Researcher: The target is a secretion system C-terminal sorting domain-containing protein from unclassified Bacteroidota.
Target sequence: MKPDFRIYPNPTNGELIIEKFDPDPIVVELYNSNGQQIKRFDLQLLENRINITDLCNGVYYMKLITKRNSIIKMIIKK
Starting binder, a 92-residue minibinder: SVSAALAKRVLERIVGRMASDEEEEDRFVAIATVAVEEGNSEVSHVAMKIYGLVMTGEKSPESPEIRALIAELARLIAKASPKLQKVVASFN

Folding the sequences together gives this model.
Amino acid sequence: MKPDFRIYPNPTNGELIIEKFDPDPIVVELYNSNGQQIKRFDLQLLENRINITDLCNGVYYMKLITKRNSIIKMIIKK
Amino acid sequence: SVSAALAKRVLERIVGRMASDEEEEDRFVAIATVAVEEGNSEVSHVAMKIYGLVMTGEKSPESPEIRALIAELARLIAKASPKLQKVVASFN
């Protein structure tokens, strides 16, 4: 089985590390609890850092889109 | 179809365990994922609220607030798509 993503820390204070085990680029979309897309990142590296310090505290969902599939993770911003 | 009672029973187990059991957390996320993919904002909103309160330790899974949110989520799932209902039922 191909490895998944590792995303940490969760909860986060604003910085997230997203580790990929496949070198193909991915798109990461971040949505608030109302389903509105609020951030989009194009991630090229095996280890990527993204910053969401500007977001209100709360729960968000992150959609990680590869060329094969997509995966959803829940992210807590505190 | 899935009754609200069945959905509530499944959700009580999952929510009661997900802070200490990665498999149960994955099951909860799977339910929320289907709701998000189908644009069911009522289900996804309540699910995300439960997730945040329980996983941060702000509320106990047995607290009155979480019990009320689980009951609401179960009721919303009973009216949701067959796919969402099937996912919840599969975890029974």
């Amino acid at each position: 089985m191909k490895p998944d993503f590792r995303i940490y820390p969760n909860p986060t204070n604003g910085e997230l590390i997203i580790e990929k085990f496949d070198p193909d680029p991915i798109v990461v979309e971040l949505y608030n609890s109302n389903g509105q897309q609020i951030k989009r990142f194009d991630l090229q590296l095996l280890e990527n850092r993204i910053n969401i310090t500007d977001l209100c505290n709360g729960v968000y969902y992150m959609k990680l889109i590869t060329k094969r599939n997509s995966i959803i993770k829940m992210i807590i911003k505190k | 179809s899935v009754s609200a009672a069945l959905a509530k029973r499944v959700l009580e187990r999952i929510v009661g365990r997900m802070a200490s059991d990665e498999e149960e957390e994955d099951r909860f996320v799977a339910i929320a994922t289907v709701a998000v993919e189908e644009g069911n904002s009522e289900v996804s909103h309540v699910a995300m609220k439960i997730y945040g309160l329980v996983m941060t330790g702000e509320k106990s899974p047995e607290s009155p607030e979480i019990r009320a949110l689980i009951a609401e989520l179960a009721r919303l799932i009973a009216k949701a798509s067959p796919k969402l209902q099937k996912v919840v039922a599969s975890f029974n």
Structures and outcomes here are all computed predictions; no assay has measured any of this binding. The first variant carries T33S in helix 2 and Y51R in helix 3. What do those residues do beforehand?

Modeller: In the starting design, the binder's Thr33 rests against target Ile72, and its Tyr51 covers target Met74 and Ile76. With both mutations, predicted affinity falls sharply, so the starting design remains the running best. The model finds no reliable placement, leaving no new contacts to read. A likely factor is arginine's charge, which suits a greasy Met74/Ile76 surface poorly, though T33S is not separated from it.

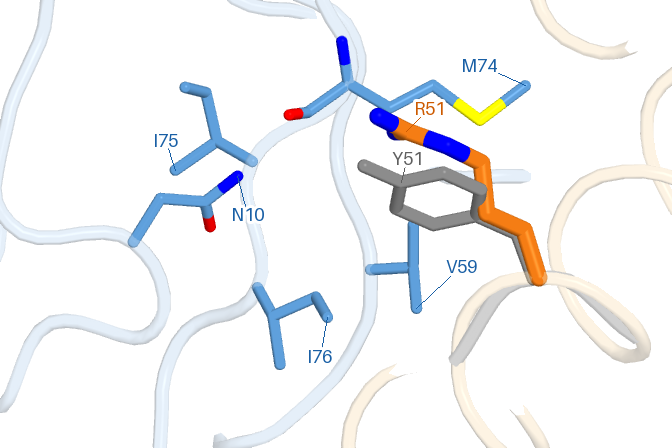
Y51R, laid onto the earlier design's pose, with the old side chain gray, the new one orange and target residues, including Met74 and Ile76, blue. In every panel, a dashed line is a polar contact in that particular model; the text counts only contacts that most of the models share.

Researcher: Next come E37L in helix 2 with M48F and Y51W in helix 3, again on the starting design. Is more hydrophobic bulk useful here?

Modeller: Glu37 only grazes target Ile72. Met48 sits at the center, against target Ser33, Val59, Tyr60, Tyr61 and Met74, while Tyr51 covers Met74 and Ile76. This variant is far inferior by the score and is dropped. Again the binder has no dependable pose. The larger aromatic rings at 48 and 51 may not fit, but three mutations came together and none can be singled out.

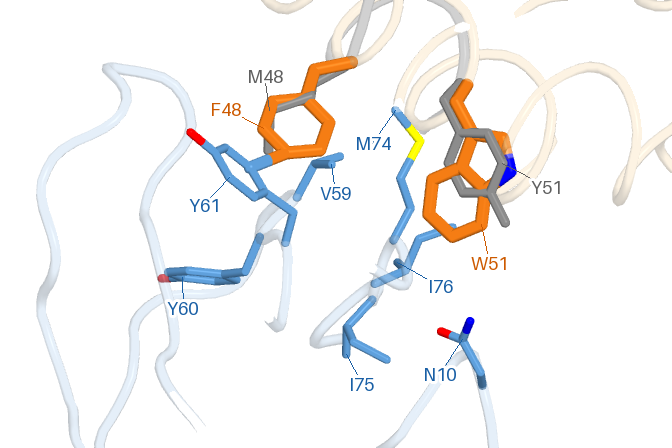
M48F and Y51W, shown with target residues Val59, Tyr61, Met74 and Ile76.

Researcher: What about V36H in helix 2, together with S44L and H45K at the start of helix 3?

Modeller: Val36 lies on target Tyr61, Ser44 is just within reach of target Ser33, and His45 is marginally in contact with target Ser33 and Asn34. The variant comes out ahead in the prediction, and all three mutations are carried forward. His36 now meets both Tyr31 and Tyr61 of the target, Lys45 hydrogen-bonds to Asn34, and Leu44 lies loosely by the Asn32–Gly35 loop. Histidine's aromatic ring probably suits the two tyrosines, but the gain belongs to the trio.

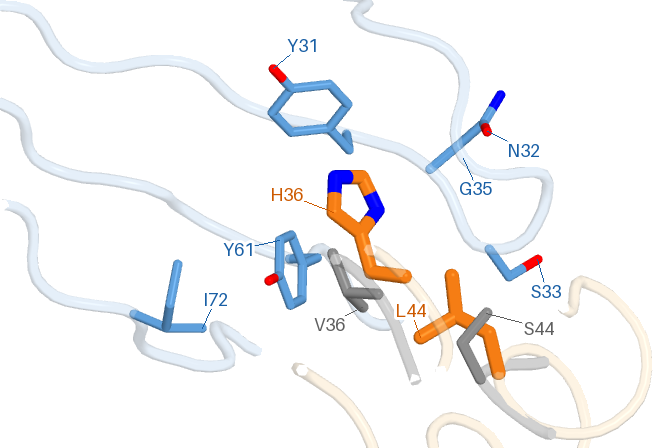
V36H and S44L, shown with target residues Tyr31, Ser33, Tyr61 and Ile72.

Researcher: On that running best, the next variant has T33L in helix 2, plus S41G and M48L in helix 3. What is at stake?

Modeller: Thr33 touches target Ile72, Ser41 brushes target Ser33 and Asn34, and Met48 still holds its central place. Predicted binding is weaker, and the running best stands. Leu33 keeps Ile72, and Leu48 keeps most of methionine's contacts but loses Tyr60; Gly41 touches nothing steadily. With so much retained, the contacts don't clearly explain the drop, nor which mutation causes it.

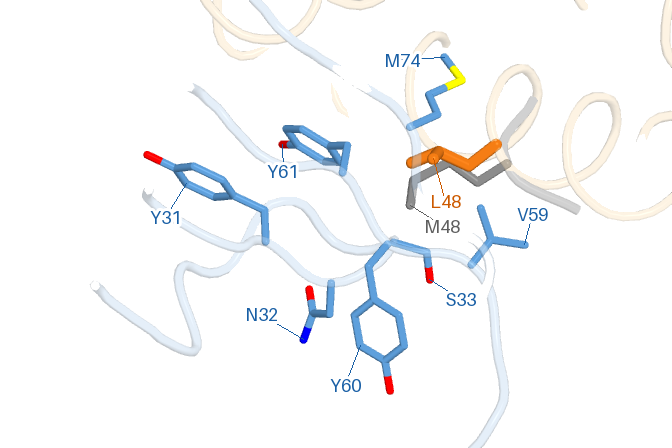
M48L, shown with target residues Ser33, Val59, Tyr60, Tyr61 and Met74.

Researcher: Y51H changes helix 3 at a single position. Can a smaller aromatic residue replace the tyrosine?

Modeller: Tyr51 lies across target Met74 and Ile76. Changed to histidine, it leaves the design far behind in the prediction, so Tyr51 stays. His51 still reaches Met74 but no longer Ile76. Being smaller and more polar, histidine probably covers this hydrophobic strand less well.

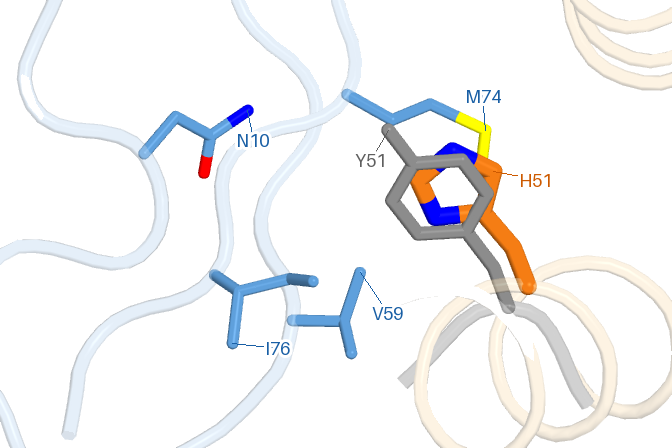
Y51H, shown with target residues Val59, Met74 and Ile76.

Researcher: Now V29E in helix 2 and K83E in helix 5. Why might an acid matter at 29?

Modeller: Val29 sits against target Ile72, with target Lys73 next along the strand; Lys83 has no steady target contact. Predicted affinity rises strongly, and both mutations are carried forward. Glu29 forms a salt bridge with Lys73, and its side chain hydrogen-bonds to the backbone of Met74. The binder's Asp26 also pairs with Lys73. Opposite charges offer a natural explanation at 29, while Glu83 still touches nothing, so its share is unknown.

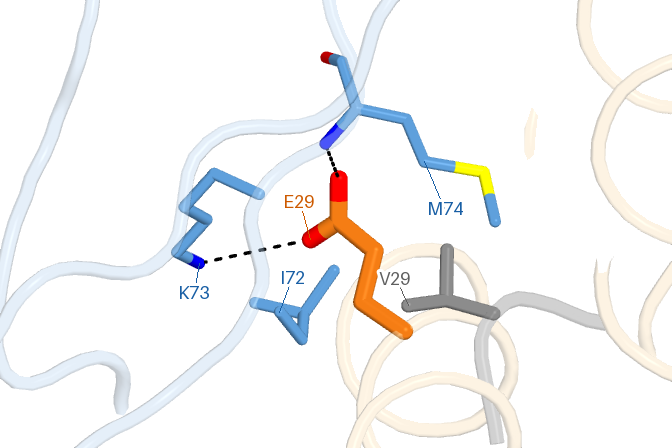
V29E, shown with target residues Ile72, Lys73 and Met74.

Researcher: E29K then reverses the charge at that one position. What follows?

Modeller: Glu29 holds the salt bridge to target Lys73 and the hydrogen bond to Met74's backbone. The variant is far inferior by the score, and Glu29 is kept. Lys29 lies near Lys73, like charge beside like, though it does rest on Met74. Asp26's salt bridge disappears too. Repulsion between the lysines is the likely reason.

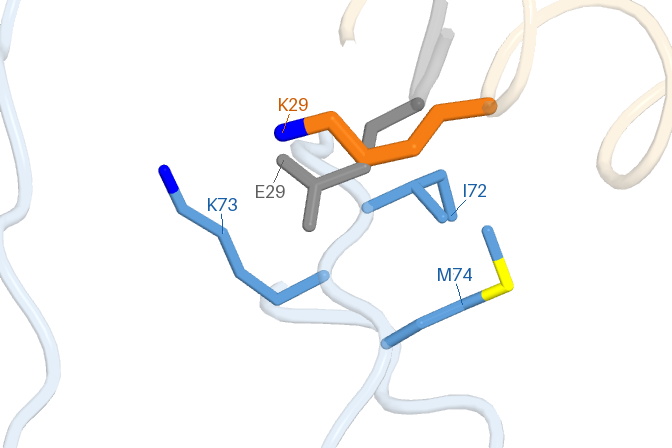
E29K, shown with target residues Ile72, Lys73 and Met74.

Researcher: The next variant combines R27E in helix 2 with A47L and M48F in helix 3. Where do these residues stand?

Modeller: Arg27 has no steady target contact, and Ala47 only skims target Met74. Met48 now presses on target Ser33, Val59, Tyr60 and Tyr61. Predicted binding is much weaker, so none of the three is kept. Phe48 contacts Val59, Tyr61 and Met74 but gives up Ser33 and Tyr60, and Asp26 loses its salt bridge to Lys73. Added bulk at 47 and 48 may disturb the fit, but the effects can't be separated.

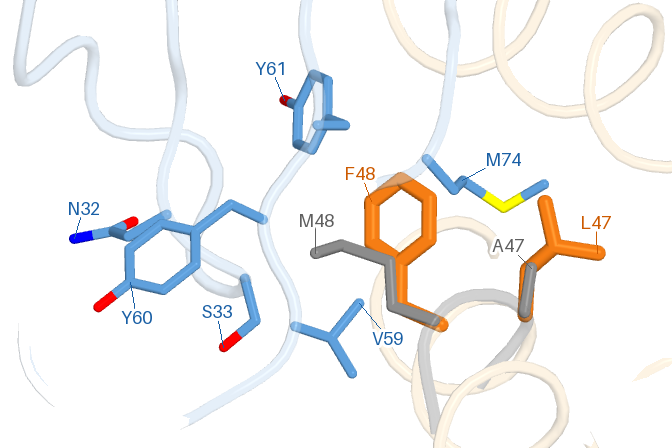
M48F and A47L, shown with target residues Ser33, Val59, Tyr60, Tyr61 and Met74.

Researcher: A32L and H36Q both fall in helix 2. Does a larger residue at 32 help, and is histidine needed at 36?

Modeller: Ala32 lightly touches target Ile72 and Met74. His36 contacts target Tyr31, Tyr61, Lys63 and Ile72, with a hydrogen bond to Tyr61. The prediction puts this variant roughly level with the running best, which is retained. Leu32 makes fuller contact with Ile72 and Met74, while Gln36 loses Tyr31 and hydrogen-bonds to Lys63 instead. Elsewhere, Phe28 loses Met74 and Leu44 loses Tyr61, so gains and losses may simply cancel.

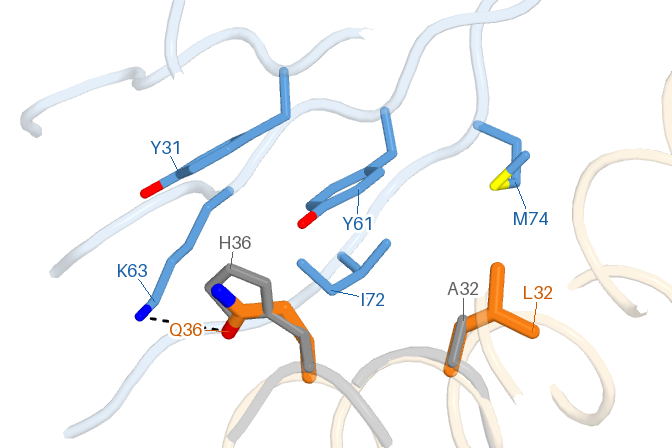
H36Q and A32L, shown with target residues Tyr31, Tyr61, Lys63, Ile72 and Met74.

Researcher: What about E23R in helix 2 with G52W in helix 3, which puts the largest side chain where there was none?

Modeller: Glu23 has no steady target contact, and Gly52 is only marginally in touch with target Val59 and Ile76. The variant comes out behind in the prediction and is set aside. Trp52 spreads over Gly58, Val59, Ile76 and Lys78, yet this wider contact brings no predicted benefit. The contacts don't say why, and E23R may contribute.

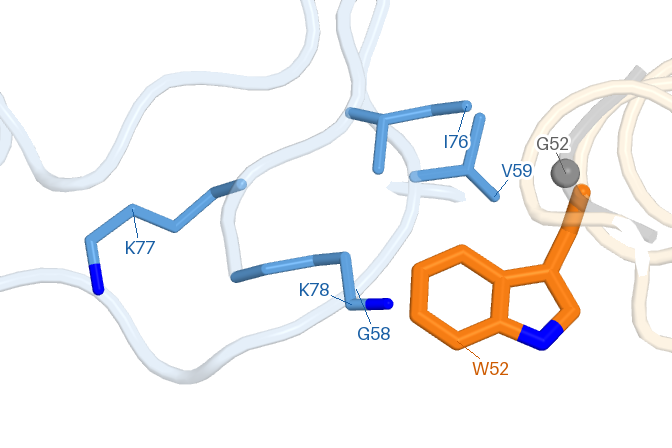
G52W, shown with target residues Gly58, Val59, Ile76 and Lys78.

Researcher: A47K and M48F are neighbors in helix 3. How do they fare together?

Modeller: Ala47 sits at the edge of target Met74, and Met48 covers Ser33, Val59, Tyr60 and Tyr61. Predicted affinity drops steeply, and the running best is unchanged. No trustworthy pose emerges, so there are no new contacts to interpret. A lysine charge near Met74 and a bulky ring at 48 are both plausible causes, not separable here.

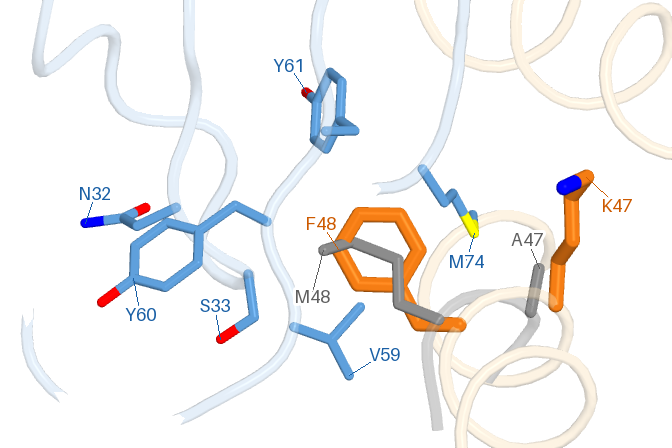
M48F and A47K, shown with target residues Val59, Tyr60, Tyr61 and Met74.

Researcher: M48D tests position 48 alone. What does a short, charged side chain do there?

Modeller: It replaces the methionine that contacts target Ser33, Val59, Tyr60 and Tyr61. By the score this variant is far inferior, and Met48 stays. Asp48 gains a hydrogen bond to Tyr61 and still meets Val59, but loses Ser33 and Tyr60. The likely cost is burying a negative charge in a largely nonpolar spot, which one hydrogen bond doesn't repay.

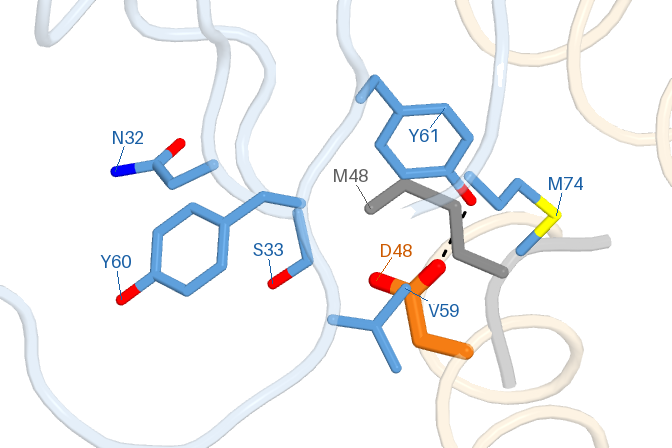
M48D, shown with target residues Ser33, Val59, Tyr60 and Tyr61.

Researcher: Next is E29M in helix 2 with M48Y and M55W in helix 3. What do the three replace?

Modeller: Glu29 carries the salt bridge to target Lys73, Met48 covers the Val59–Tyr61 stretch, and Met55 just reaches target Ile76. Predicted binding is far weaker, so all three are dropped. The model offers no reliable pose. Losing the acid opposite Lys73 probably hurts, but the two new aromatic residues could matter as much.

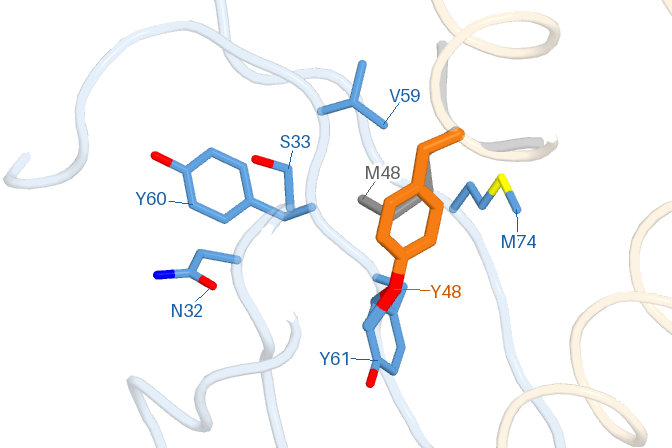
M48Y, shown with target residues Ser33, Val59, Tyr60, Tyr61 and Met74.

Researcher: A32L returns, now with G52Q in helix 3. Does the new partner matter?

Modeller: Ala32 is lightly placed by target Ile72 and Met74, and Gly52 by target Val59 and Ile76. This pair is inferior by the score and isn't carried forward. Leu32 contacts Tyr61 and Met74, and Gln52 contacts Val59, but Phe28 loses Met74 and Tyr51 loses its hydrogen bond to Met74's backbone. Those losses may outweigh the additions; neither mutation is isolated.

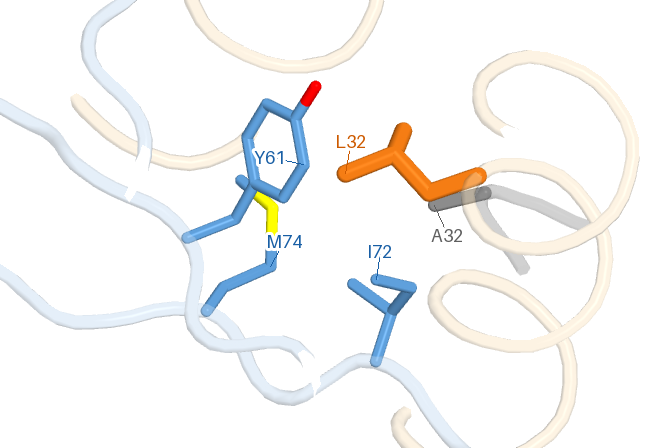
A32L, shown with target residues Tyr61, Ile72 and Met74.

Researcher: D26E keeps the charge in helix 2 but lengthens the side chain. Is that enough to matter?

Modeller: Asp26 forms a salt bridge with target Lys73. Swapping in glutamate leaves predicted affinity about where it was, so Asp26 is retained. Glu26 only brushes Lys73, without a clear salt bridge. Since the negative charge remains nearby, the exact pairing at 26 may count for little.

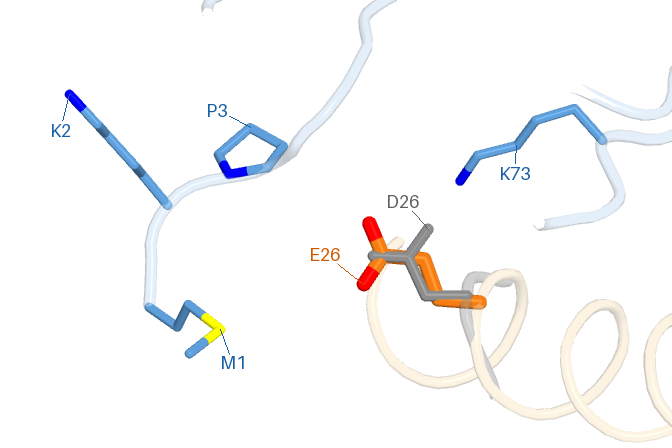
D26E, shown with target residue Lys73 and nearby Met1, Lys2 and Pro3.

Researcher: M48A cuts the central side chain of helix 3 down to a methyl group. What happens to the contacts there?

Modeller: Met48 lies on target Ser33, Val59, Tyr60 and Tyr61. With alanine, predicted binding is stronger, and M48A joins the running best. Ala48 still touches Ser33, Val59 and Tyr61, and the backbones of Ala48 and Leu44 now each hydrogen-bond to Tyr61. His36 loses its contacts with Tyr61 and Lys63. A small nonpolar residue probably leaves room for the helix backbone to engage the target.

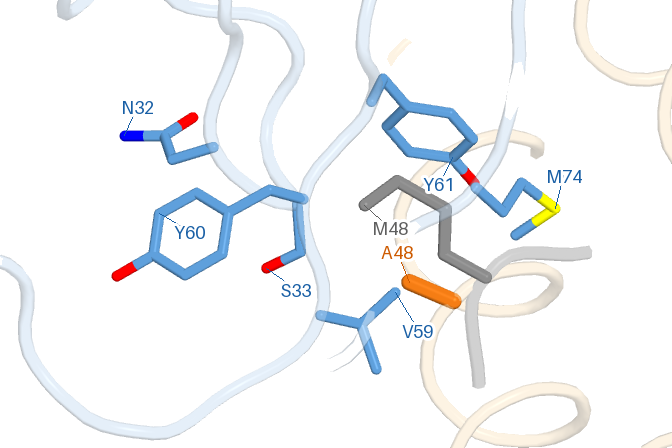
M48A, shown with target residues Ser33, Val59, Tyr60, Tyr61 and Met74.

Researcher: And L44E, also in helix 3?

Modeller: Leu44 contacts target Tyr61 with both its side chain and a backbone hydrogen bond. The glutamate variant falls far behind in the prediction, so Leu44 is kept. Glu44 preserves both contacts, but Ala48 loses its backbone hydrogen bond to Tyr61. A charge replacing a greasy side chain is a plausible cause, though the contacts alone hardly account for so large a drop.

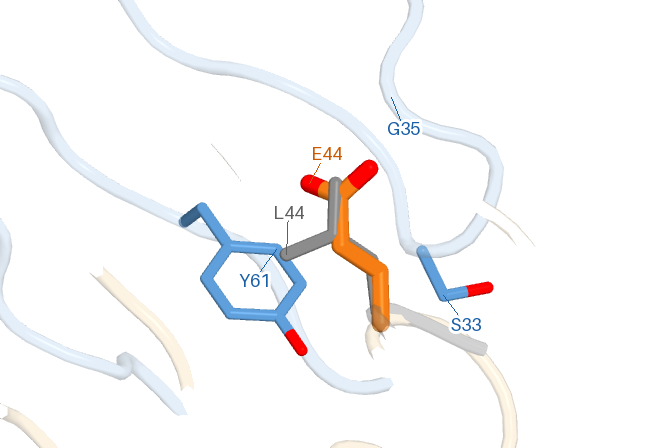
L44E, shown with target residues Ser33, Gly35 and Tyr61.

Researcher: Which design stands at the end?

Modeller: The M48A variant is the overall best, with V29E, V36H, S44L, H45K, M48A and K83E relative to the start. Its predicted affinity is far above the starting design's.
Final binder: SVSAALAKRVLERIVGRMASDEEEEDRFEAIATVAHEEGNSEVLKVAAKIYGLVMTGEKSPESPEIRALIAELARLIAKASPELQKVVASFN

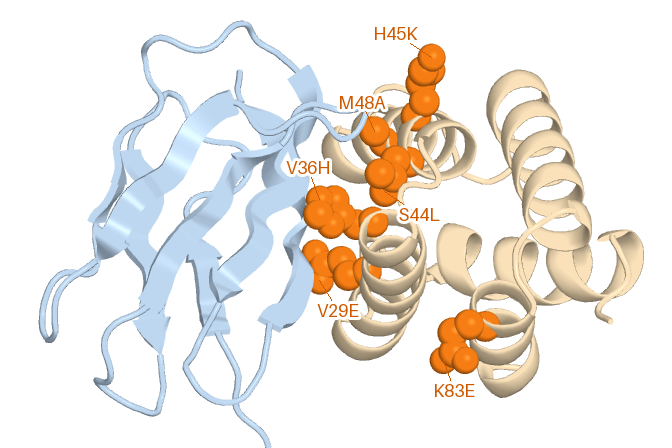
The whole final complex, with the target pale blue, the binder pale orange and the side chains that differ from the start as orange spheres.

Researcher: So what does this target want from a binder?

Modeller: The predictions favor an acid at 29, facing target Lys73; reversing that charge alone is heavily penalized. Position 26 accepts either acid. Position 51 favors tyrosine over Met74 and Ile76: histidine alone fares far worse, as do arginine and tryptophan in company.

At 48, beside Val59 and Tyr61, a small nonpolar alanine is best. Aspartate alone is strongly disfavored, and leucine, phenylalanine and tyrosine appear only in losing combinations. Leucine suits 44, where glutamate is to be avoided. Histidine works at 36 near Tyr31 and Ile72, though glutamine may serve too. Lys45 arrived in a winning group, so its own value is unproven.

Threonine at 33 bonds to Ile72's backbone, and its replacements lost only alongside other changes. Extra bulk at 32 or 52 adds contact without predicted gain. More contact, then, is not a goal in itself: the predictions reward matched charge at Lys73 and a close, nonpolar fit around Tyr61 and Met74.